The target is the serine/threonine-protein kinase RsbW from Eubacteriales.

Target sequence: MSEVIKMQFPAKREYIKAIRLAVSGIACNIDYNIDEIEDLKACVAEACILFLCRQASDGLEITLGCDDAIRVSVRGTGNMKMCEECTDCTGFSEEISRLMIESLSDDADFHEENGVLQEVTFSKKPMVQ

Starting binder sequence: MSELEKIVEEILKKKLKEHPEFDEEEKEFLRRRLFFHAEIMDFDSLEASREYLERILSKLIKALKKLKKRRKK

Backbone model:
Amino acid sequence: MSEVIKMQFPAKREYIKAIRLAVSGIACNIDYNIDEIEDLKACVAEACILFLCRQASDGLEITLGCDDAIRVSVRGTGNMKMCEECTDCTGFSEEISRLMIESLSDDADFHEENGVLQEVTFSKKPMVQ
Amino acid sequence: MSELEKIVEEILKKKLKEHPEFDEEEKEFLRRRLFFHAEIMDFDSLEASREYLERILSKLIKALKKLKKRRKK
């Protein structure tokens, strides 16, 4: 059975680096190469954007499932506001984040309820050698 | 301009020459998103940073082209 780590952060861009470092430190027991770890960390960053711009949340909940691979889940927590005038986001920012996560991970799931994104989950398999 | 900003601008200038189909808003989006990735990386060397940022930009460009194709229809 895998171990599960759950972290709660304020939903602010300044904490994304800390989240990435936590993922890096937890991945050290898995046989990822450097590019795989950086792809996973880029996916985490893109997933966080989904809850920081148009769907602006109070917090971010990061869940890591750890066994022979890392599965990451990102959820917006607390009050959520729909930001009608997000200047960081053009009309395609969210769609680009989704495409990036799909491109950089081996599987990705975007859980929506009533058209509102609730949770993003993704994983990456270490290279078989 | 910081060294990281110089690297990002250099990568963008080189790569966007190959993509005249992007308008100014799209180019600015690519710039801002690439800077976002650059600001949150933690590589020990500028060489490793450049290689990674080039890879990220290529994926961003591919994603943007895919999205533009969908919206033309």
């Amino acid at each position: 059975m895998s171990e599960v780590i759950k972290m709660q952060f304020p939903a602010k861009r300044e904490y994304i680096k800390a989240i990435r470092l936590a993922v890096s430190g937890i991945a050290c027991n898995i046989d990822y190469n450097i590019d795989e770890i950086e792809d996973l960390k880029a996916c985490v960053a893109e997933a966080c954007i989904l809850f920081l711009c148009r769907q602006a949340s109070d917090g971010l909940e990061i869940t890591l499932g750890c066994d022979d691979a890392i599965r990451v889940s990102v959820r917006g927590t607390g009050n959520m506001k729909m930001c009608e005038e997000c200047t960081d986001c053009t009309g395609f920012s969210e769609e680009i984040s989704r495409l990036m996560i799909e491109s950089l991970s081996d599987d990705a799931d975007f859980h929506e309820e009533n058209g509102v994104l609730q949770e993003v989950t993704f994983s990456k398999k270490p290279m078989v050698q | 301009m910081s060294e990281l900003e110089k690297i990002v601008e250099e990568i963008l200038k080189k790569k966007l020459k190959e993509h005249p189909e992007f308008d100014e808003e799209e180019k600015e989006f690519l710039r801002r998103r690439l800077f976002f990735h650059a600001e949150i990386m933690d590589f020990d060397s500028l060489e490793a940073s450049r290689e990674y940022l080039e890879r990220i930009l290529s994926k961003l460009i591919k994603a943007l082209k895919k999205l533009k194709k969908r919206r033309k229809k």

All structures and binding effects here are model predictions, and experiments might show something different.

Problem: Binder F36, in helix 2, rests against target R13, I16, A45 and I49. What does F36I do to the starting design?

Solution: The substitution is predicted to be tolerated. I36 reaches only target R13, but binder residues 40 to 42 gain contacts with target K17 and R20, which may compensate. The starting design remains the running best.

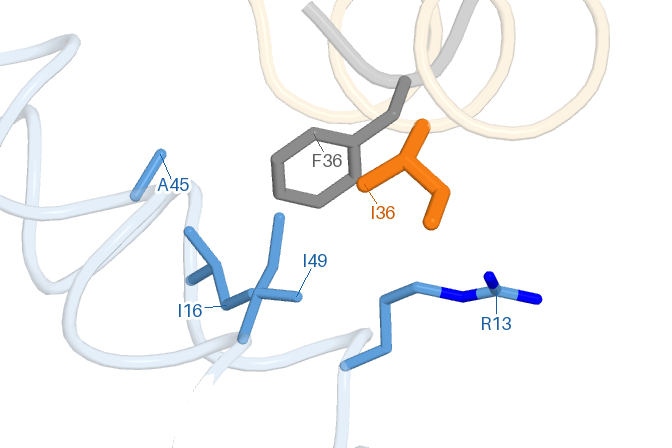
F36I beside target R13, I16, A45 and I49, with the old side chain gray, the new one orange and target residues blue. Throughout, dashed lines are the polar contacts of just the one model drawn; the description keeps to bonds found in a majority of the models.

Problem: Binder F29 lies against target T90, F92, S93 and I96. Binder R33 forms a salt bridge with target E46, touches I49 and hydrogen-bonds to S93 and S97, while binder D42 meets target L21 and K41 near E38. How does F29Y/R33S/D42Y fare?

Solution: This variant is expected to be a far weaker binder and is dropped. It cannot be placed reliably on the target, so its contacts are unknown. Losing the arginine's polar network is a plausible cause, but no substitution is isolated.

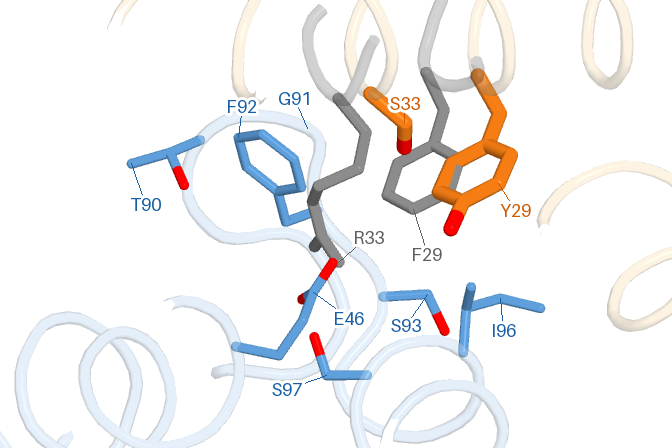
F29Y and R33S with target E46, F92, S93, I96 and S97.

Problem: Binder R33 links target E46 to S93 and S97. What happens with R33K, which keeps the positive charge?

Solution: The change is predicted to be damaging and is not kept. K33 still pairs with target E46 but loses the serine hydrogen bonds and the contact with I49. Arginine's broad guanidinium group can probably serve several partners in a way lysine's amine cannot.

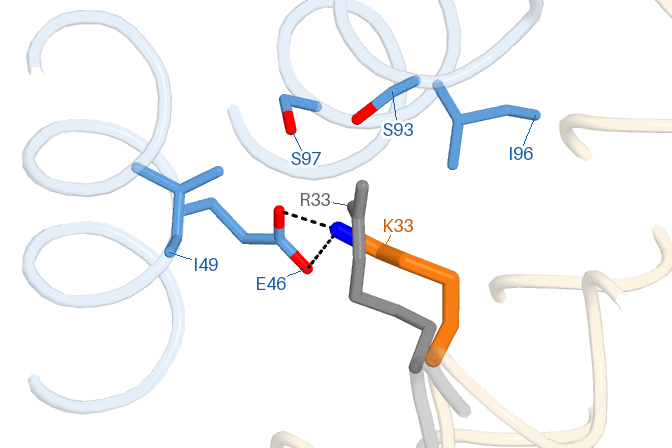
R33K with target E46, I49, S93 and S97.

Problem: Binder I40, at the end of helix 2, touches target I16 and R20, and its backbone hydrogen-bonds to R20. What is the effect of I40V?

Solution: I40V is predicted to be advantageous and becomes the running best. V40 has the same partners, so the contacts do not explain the gain. A slightly smaller branched side chain may simply fit more comfortably.

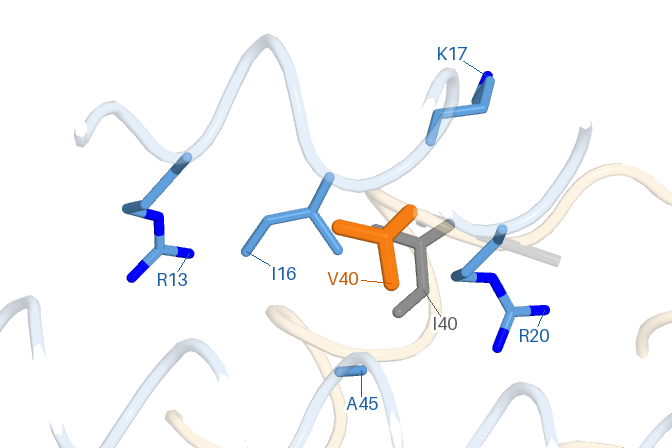
I40V with target I16, K17 and R20.

Problem: Binder F29 touches target F92, S93 and I96. In helix 3, binder R55 pairs with target D39, and binder K59 lies along target M100 and L104. How does F29Q/R55Y/K59R compare with the running best?

Solution: The set is predicted to be tolerated, and the running best stands. Q29 retains only target F92, Y55 hydrogen-bonds to D39, and R59 adds hydrogen bonds to S103. New polar contacts may offset the lost packing.

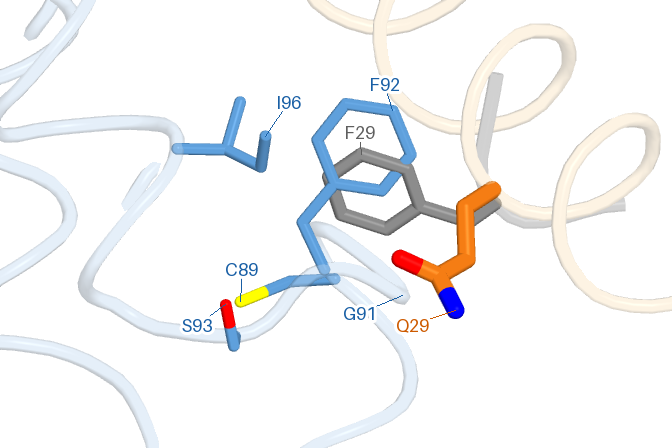
F29Q with target F92, S93 and I96.

Problem: Binder L64, in helix 3, sits against target F92 and I96. What follows from L64M?

Solution: Predicted binding is essentially unchanged, so leucine stays. M64 touches the same residues, suggesting that either nonpolar side chain suits this hydrophobic patch.

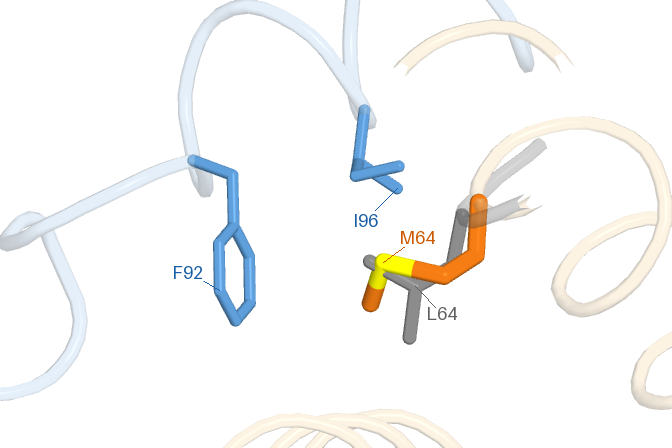
L64M with target F92 and I96.

Problem: Binder L60, in helix 3, contacts target M100. What does L60E do?

Solution: It is predicted to be severely damaging and is discarded. E60 still reaches target M100 but brings a negative charge close to target E46, and binder R33 loses its packing against E46 and I49. Charge repulsion and the cost of partly burying a carboxylate are likely reasons.

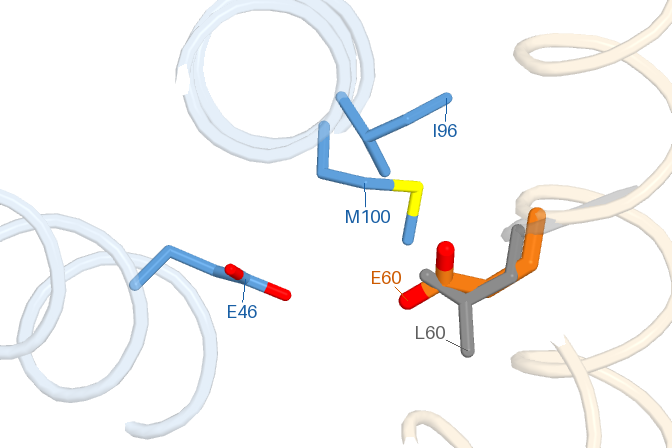
L60E with target E46, I96 and M100.

Problem: Binder E26 leans on target F92, the backbone of binder loop residue M41 hydrogen-bonds to target K17, and binder L60 meets target M100. What is expected of E26D/M41L/L60M?

Solution: A weaker binder is expected, and the variant is set aside. L41 and M60 preserve those contacts, but the shorter D26 only grazes target F92, and binder F29 loses its contact with that ring. Looser packing there may contribute, though the substitutions cannot be separated.

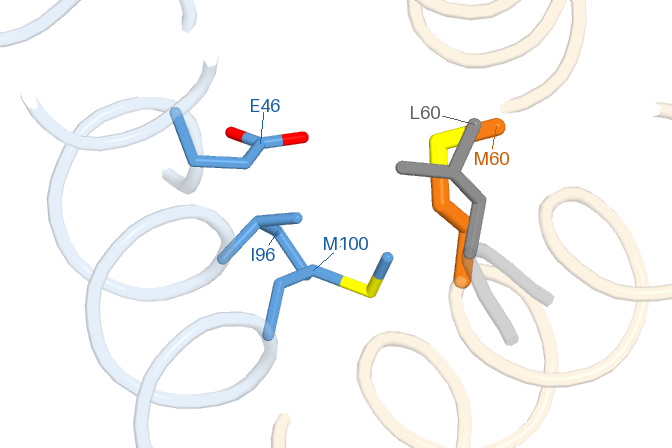
L60M with target E46, I96 and M100.

Problem: Binder E25 only brushes target F92, binder E39 forms a salt bridge with target R13, and binder R70 skims target L99. How does E25L/E39K/R70Q fare?

Solution: These substitutions are predicted to be tolerated and are not adopted. L25 remains marginal, K39 gives up the salt bridge and just reaches target K17, and Q70 has no lasting partner. These positions seem peripheral.

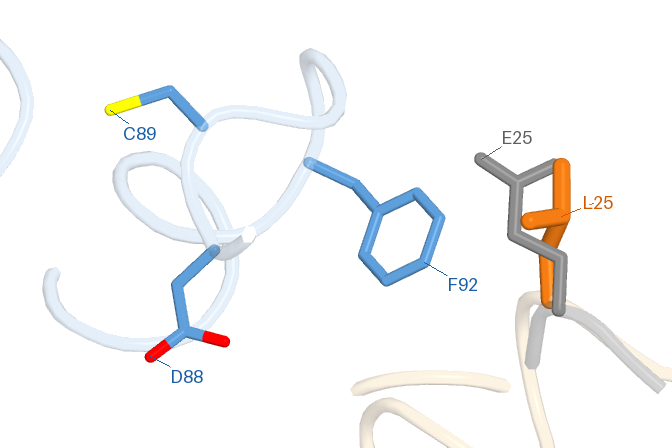
E25L with target D88, C89 and F92.

Problem: Binder Y52, in helix 3, rests on target E38. What does Y52K change?

Solution: The predicted effect is neutral, leaving the running best as it is. K52 gains a salt bridge with target E38 but sits near the positive target K41, and binder F43 loses contact with E38. The gain and the costs may cancel.

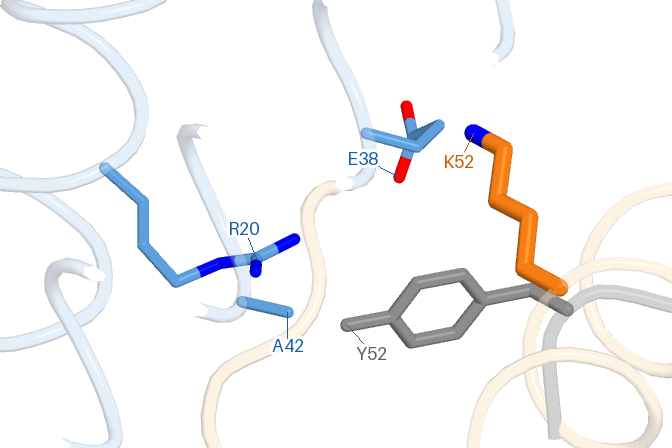
Y52K with target R20, E38 and A42.

Problem: Binder Y52 touches target E38, binder K59 lies along target M100 and L104, and binder K68 has no consistent target partner. What comes of Y52K/K59N/K68L?

Solution: This variant is expected to be a stronger binder and becomes the running best, carrying I40V with it. K52 pairs with target E38, N59 keeps M100 and L104, and L68 stays off the target. Binder R55 gains a salt bridge to target D35, and binder A63 shifts from target L99 to M100. Since Y52K alone is neutral, the gain presumably involves the other substitutions, singly or in combination.

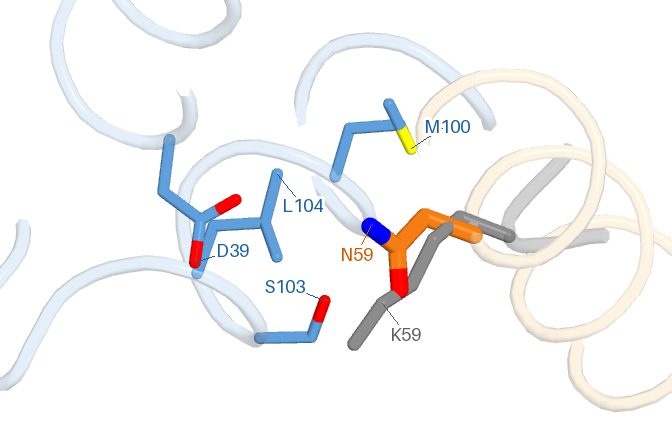
K59N with target D39, M100, S103 and L104.

Problem: Binder A48, in helix 3, makes no regular contact with the target. What is the effect of A48D?

Solution: A48D is predicted to be tolerated and is not carried forward. D48 also lacks a target partner, so its charge probably faces solvent.

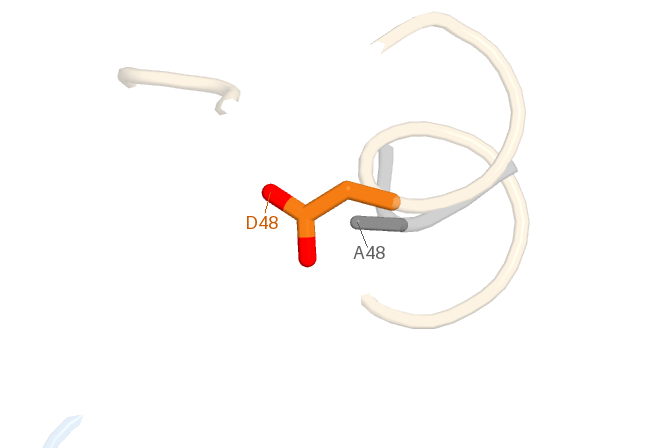
A48D, with no target residue close enough to be drawn.

Problem: Binder V40 nestles against target I16 and R20. How does V40Y compare?

Solution: Tyrosine here is predicted to be damaging, so valine stays. Y40 reaches target R13, I16 and K17 and hydrogen-bonds to the R13 backbone, but no longer packs against R20. With valine also ahead of isoleucine, the site seems to prefer a compact side chain over extra contacts.

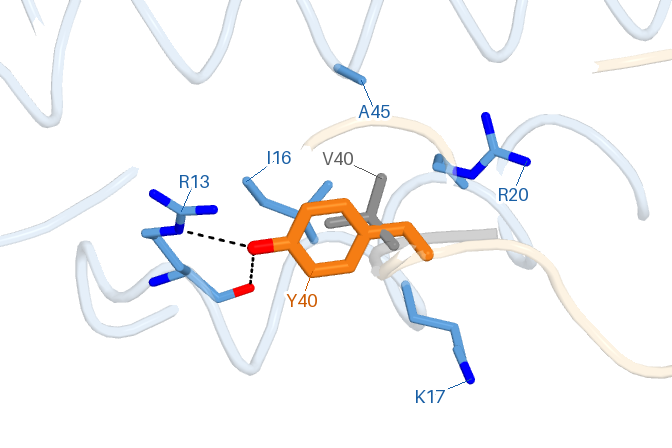
V40Y with target R13, I16, K17 and R20.

Problem: Binder A63, in helix 3, faces target I96 and M100. What happens with A63Q?

Solution: Little changes in predicted binding, and alanine is retained. Q63 trades target I96 for L99 and hydrogen-bonds to S103, while binder N59 loses target L104. The flexible side chain apparently finds room without a net gain.

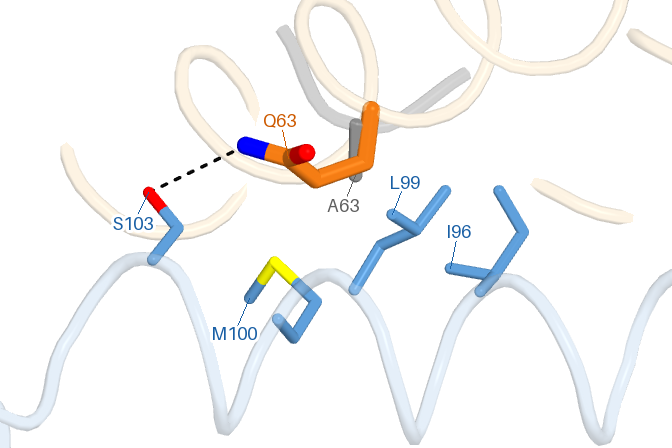
A63Q with target I96, L99, M100 and S103.

Problem: Binder M41 binds target K17 through its backbone, binder E47 has no stable target contact, and binder L64 now touches only target I96. What does M41G/E47A/L64M do?

Solution: The combination is predicted to be tolerated, and the running best holds. G41 keeps the hydrogen bond, which needs no side chain. A47 stays clear of the target, and M64 adds target F92 without evident benefit.

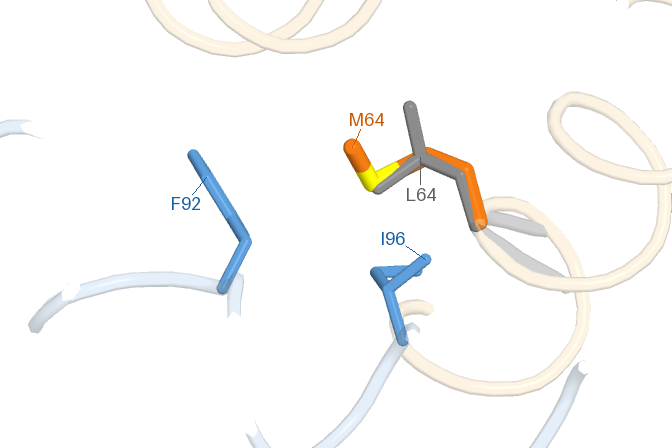
L64M with target F92 and I96.

Problem: Binder R33 engages target E46, I49, S93 and S97, binder L64 touches target I96, and binder L67 covers target F92, E95 and I96. How does R33Q/L64F/L67A fare?

Solution: It is expected to be a weaker binder and is not kept. Q33 makes only a glancing contact with target S93, F64 adds F92, and A67 loses I96. Given the R33K result, losing arginine is a likely contributor, although the other substitutions may matter too.

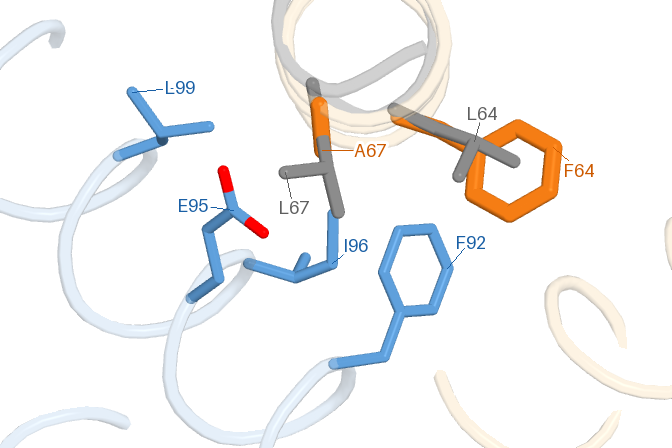
L67A and L64F with target F92, E95, I96 and L99.

Problem: Binder R70, near the end of helix 3, only skims target L99. What follows from R70M?

Solution: The prediction shows no real change, so arginine remains. M70 is just as marginal, though binder L67 gains contact with target L99. This edge position seems to contribute little.

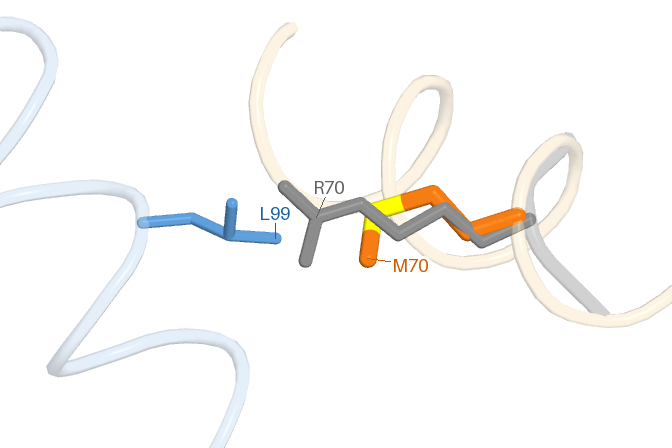
R70M with target L99.

Problem: Binder N59 lies against target M100 and L104. What does N59D do?

Solution: Aspartate is predicted to be tolerated but is not adopted. D59 keeps both contacts while approaching the negative target D39. This position may be exposed enough for water to soften the repulsion.

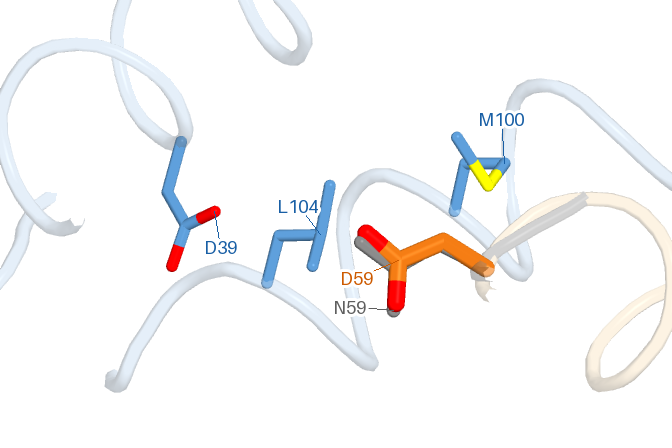
N59D with target D39, M100 and L104.

Problem: Binder R55 forms salt bridges with target D35 and D39, binder L60 touches target M100, and binder A63 faces target I96 and M100. What is expected of R55H/L60H/A63Y?

Solution: The variant is predicted to be severely damaging and is discarded. H55 loses both salt bridges, H60 hydrogen-bonds to target E46 and touches I96 and M100, and Y63 spreads over L99, M100 and S103. Lost charge pairing, a polar ring at 60 and crowding at 63 could each contribute.

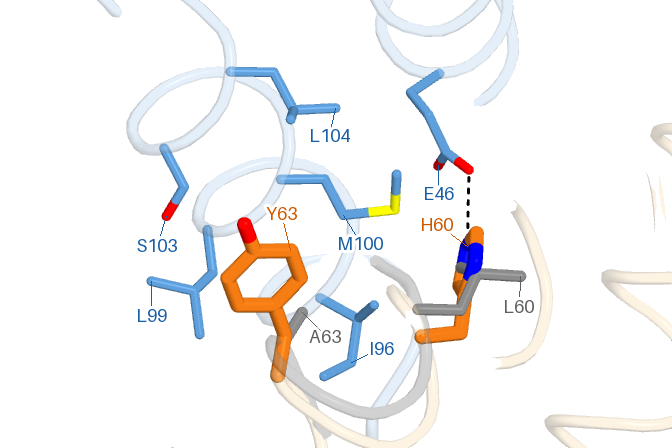
A63Y and L60H with target E46, I96, L99, M100 and S103.

The overall best design is I40V/Y52K/K59N/K68L, which is expected to be a stronger binder than the starting design and has a confidently modelled interface.

Final binder sequence: MSELEKIVEEILKKKLKEHPEFDEEEKEFLRRRLFFHAEVMDFDSLEASREKLERILSNLIKALKKLLKRRKK

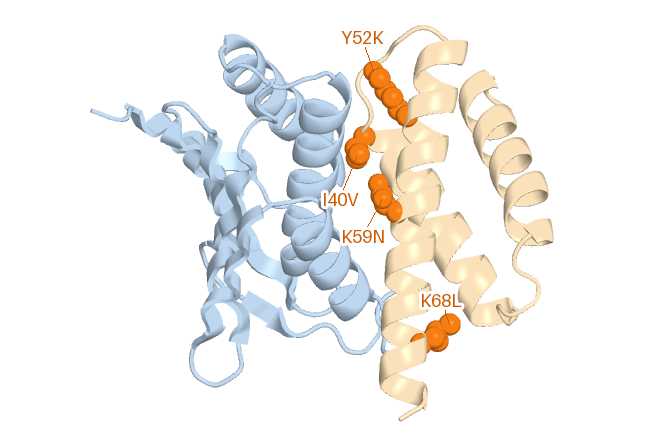
The final complex, with the target pale blue, the binder pale orange and side chains that differ from the start as orange spheres.

Against this target, the predictions favor arginine at binder position 33, bridging target E46, S93 and S97, with binder H37 also bonding to E46. They favor leucine at 60 against target M100 and a compact valine at 40 against target I16 and R20. Nonpolar binder residues F29, L64 and L67 cover the target's F92 and I96 patch, and F36 covers I16, A45 and I49, though positions 29, 36 and 64 allow some variation.

In the best model, binder K52 and R55 complement the acidic target residues E38, D35 and D39, and they come with N59 and L68, whose separate contributions are unresolved. Binder positions 48, 59 and 70 appear permissive. The predictions argue against replacing binder R33, even with lysine, against a bulky ring at 40, and against a negative charge at 60, next to target E46.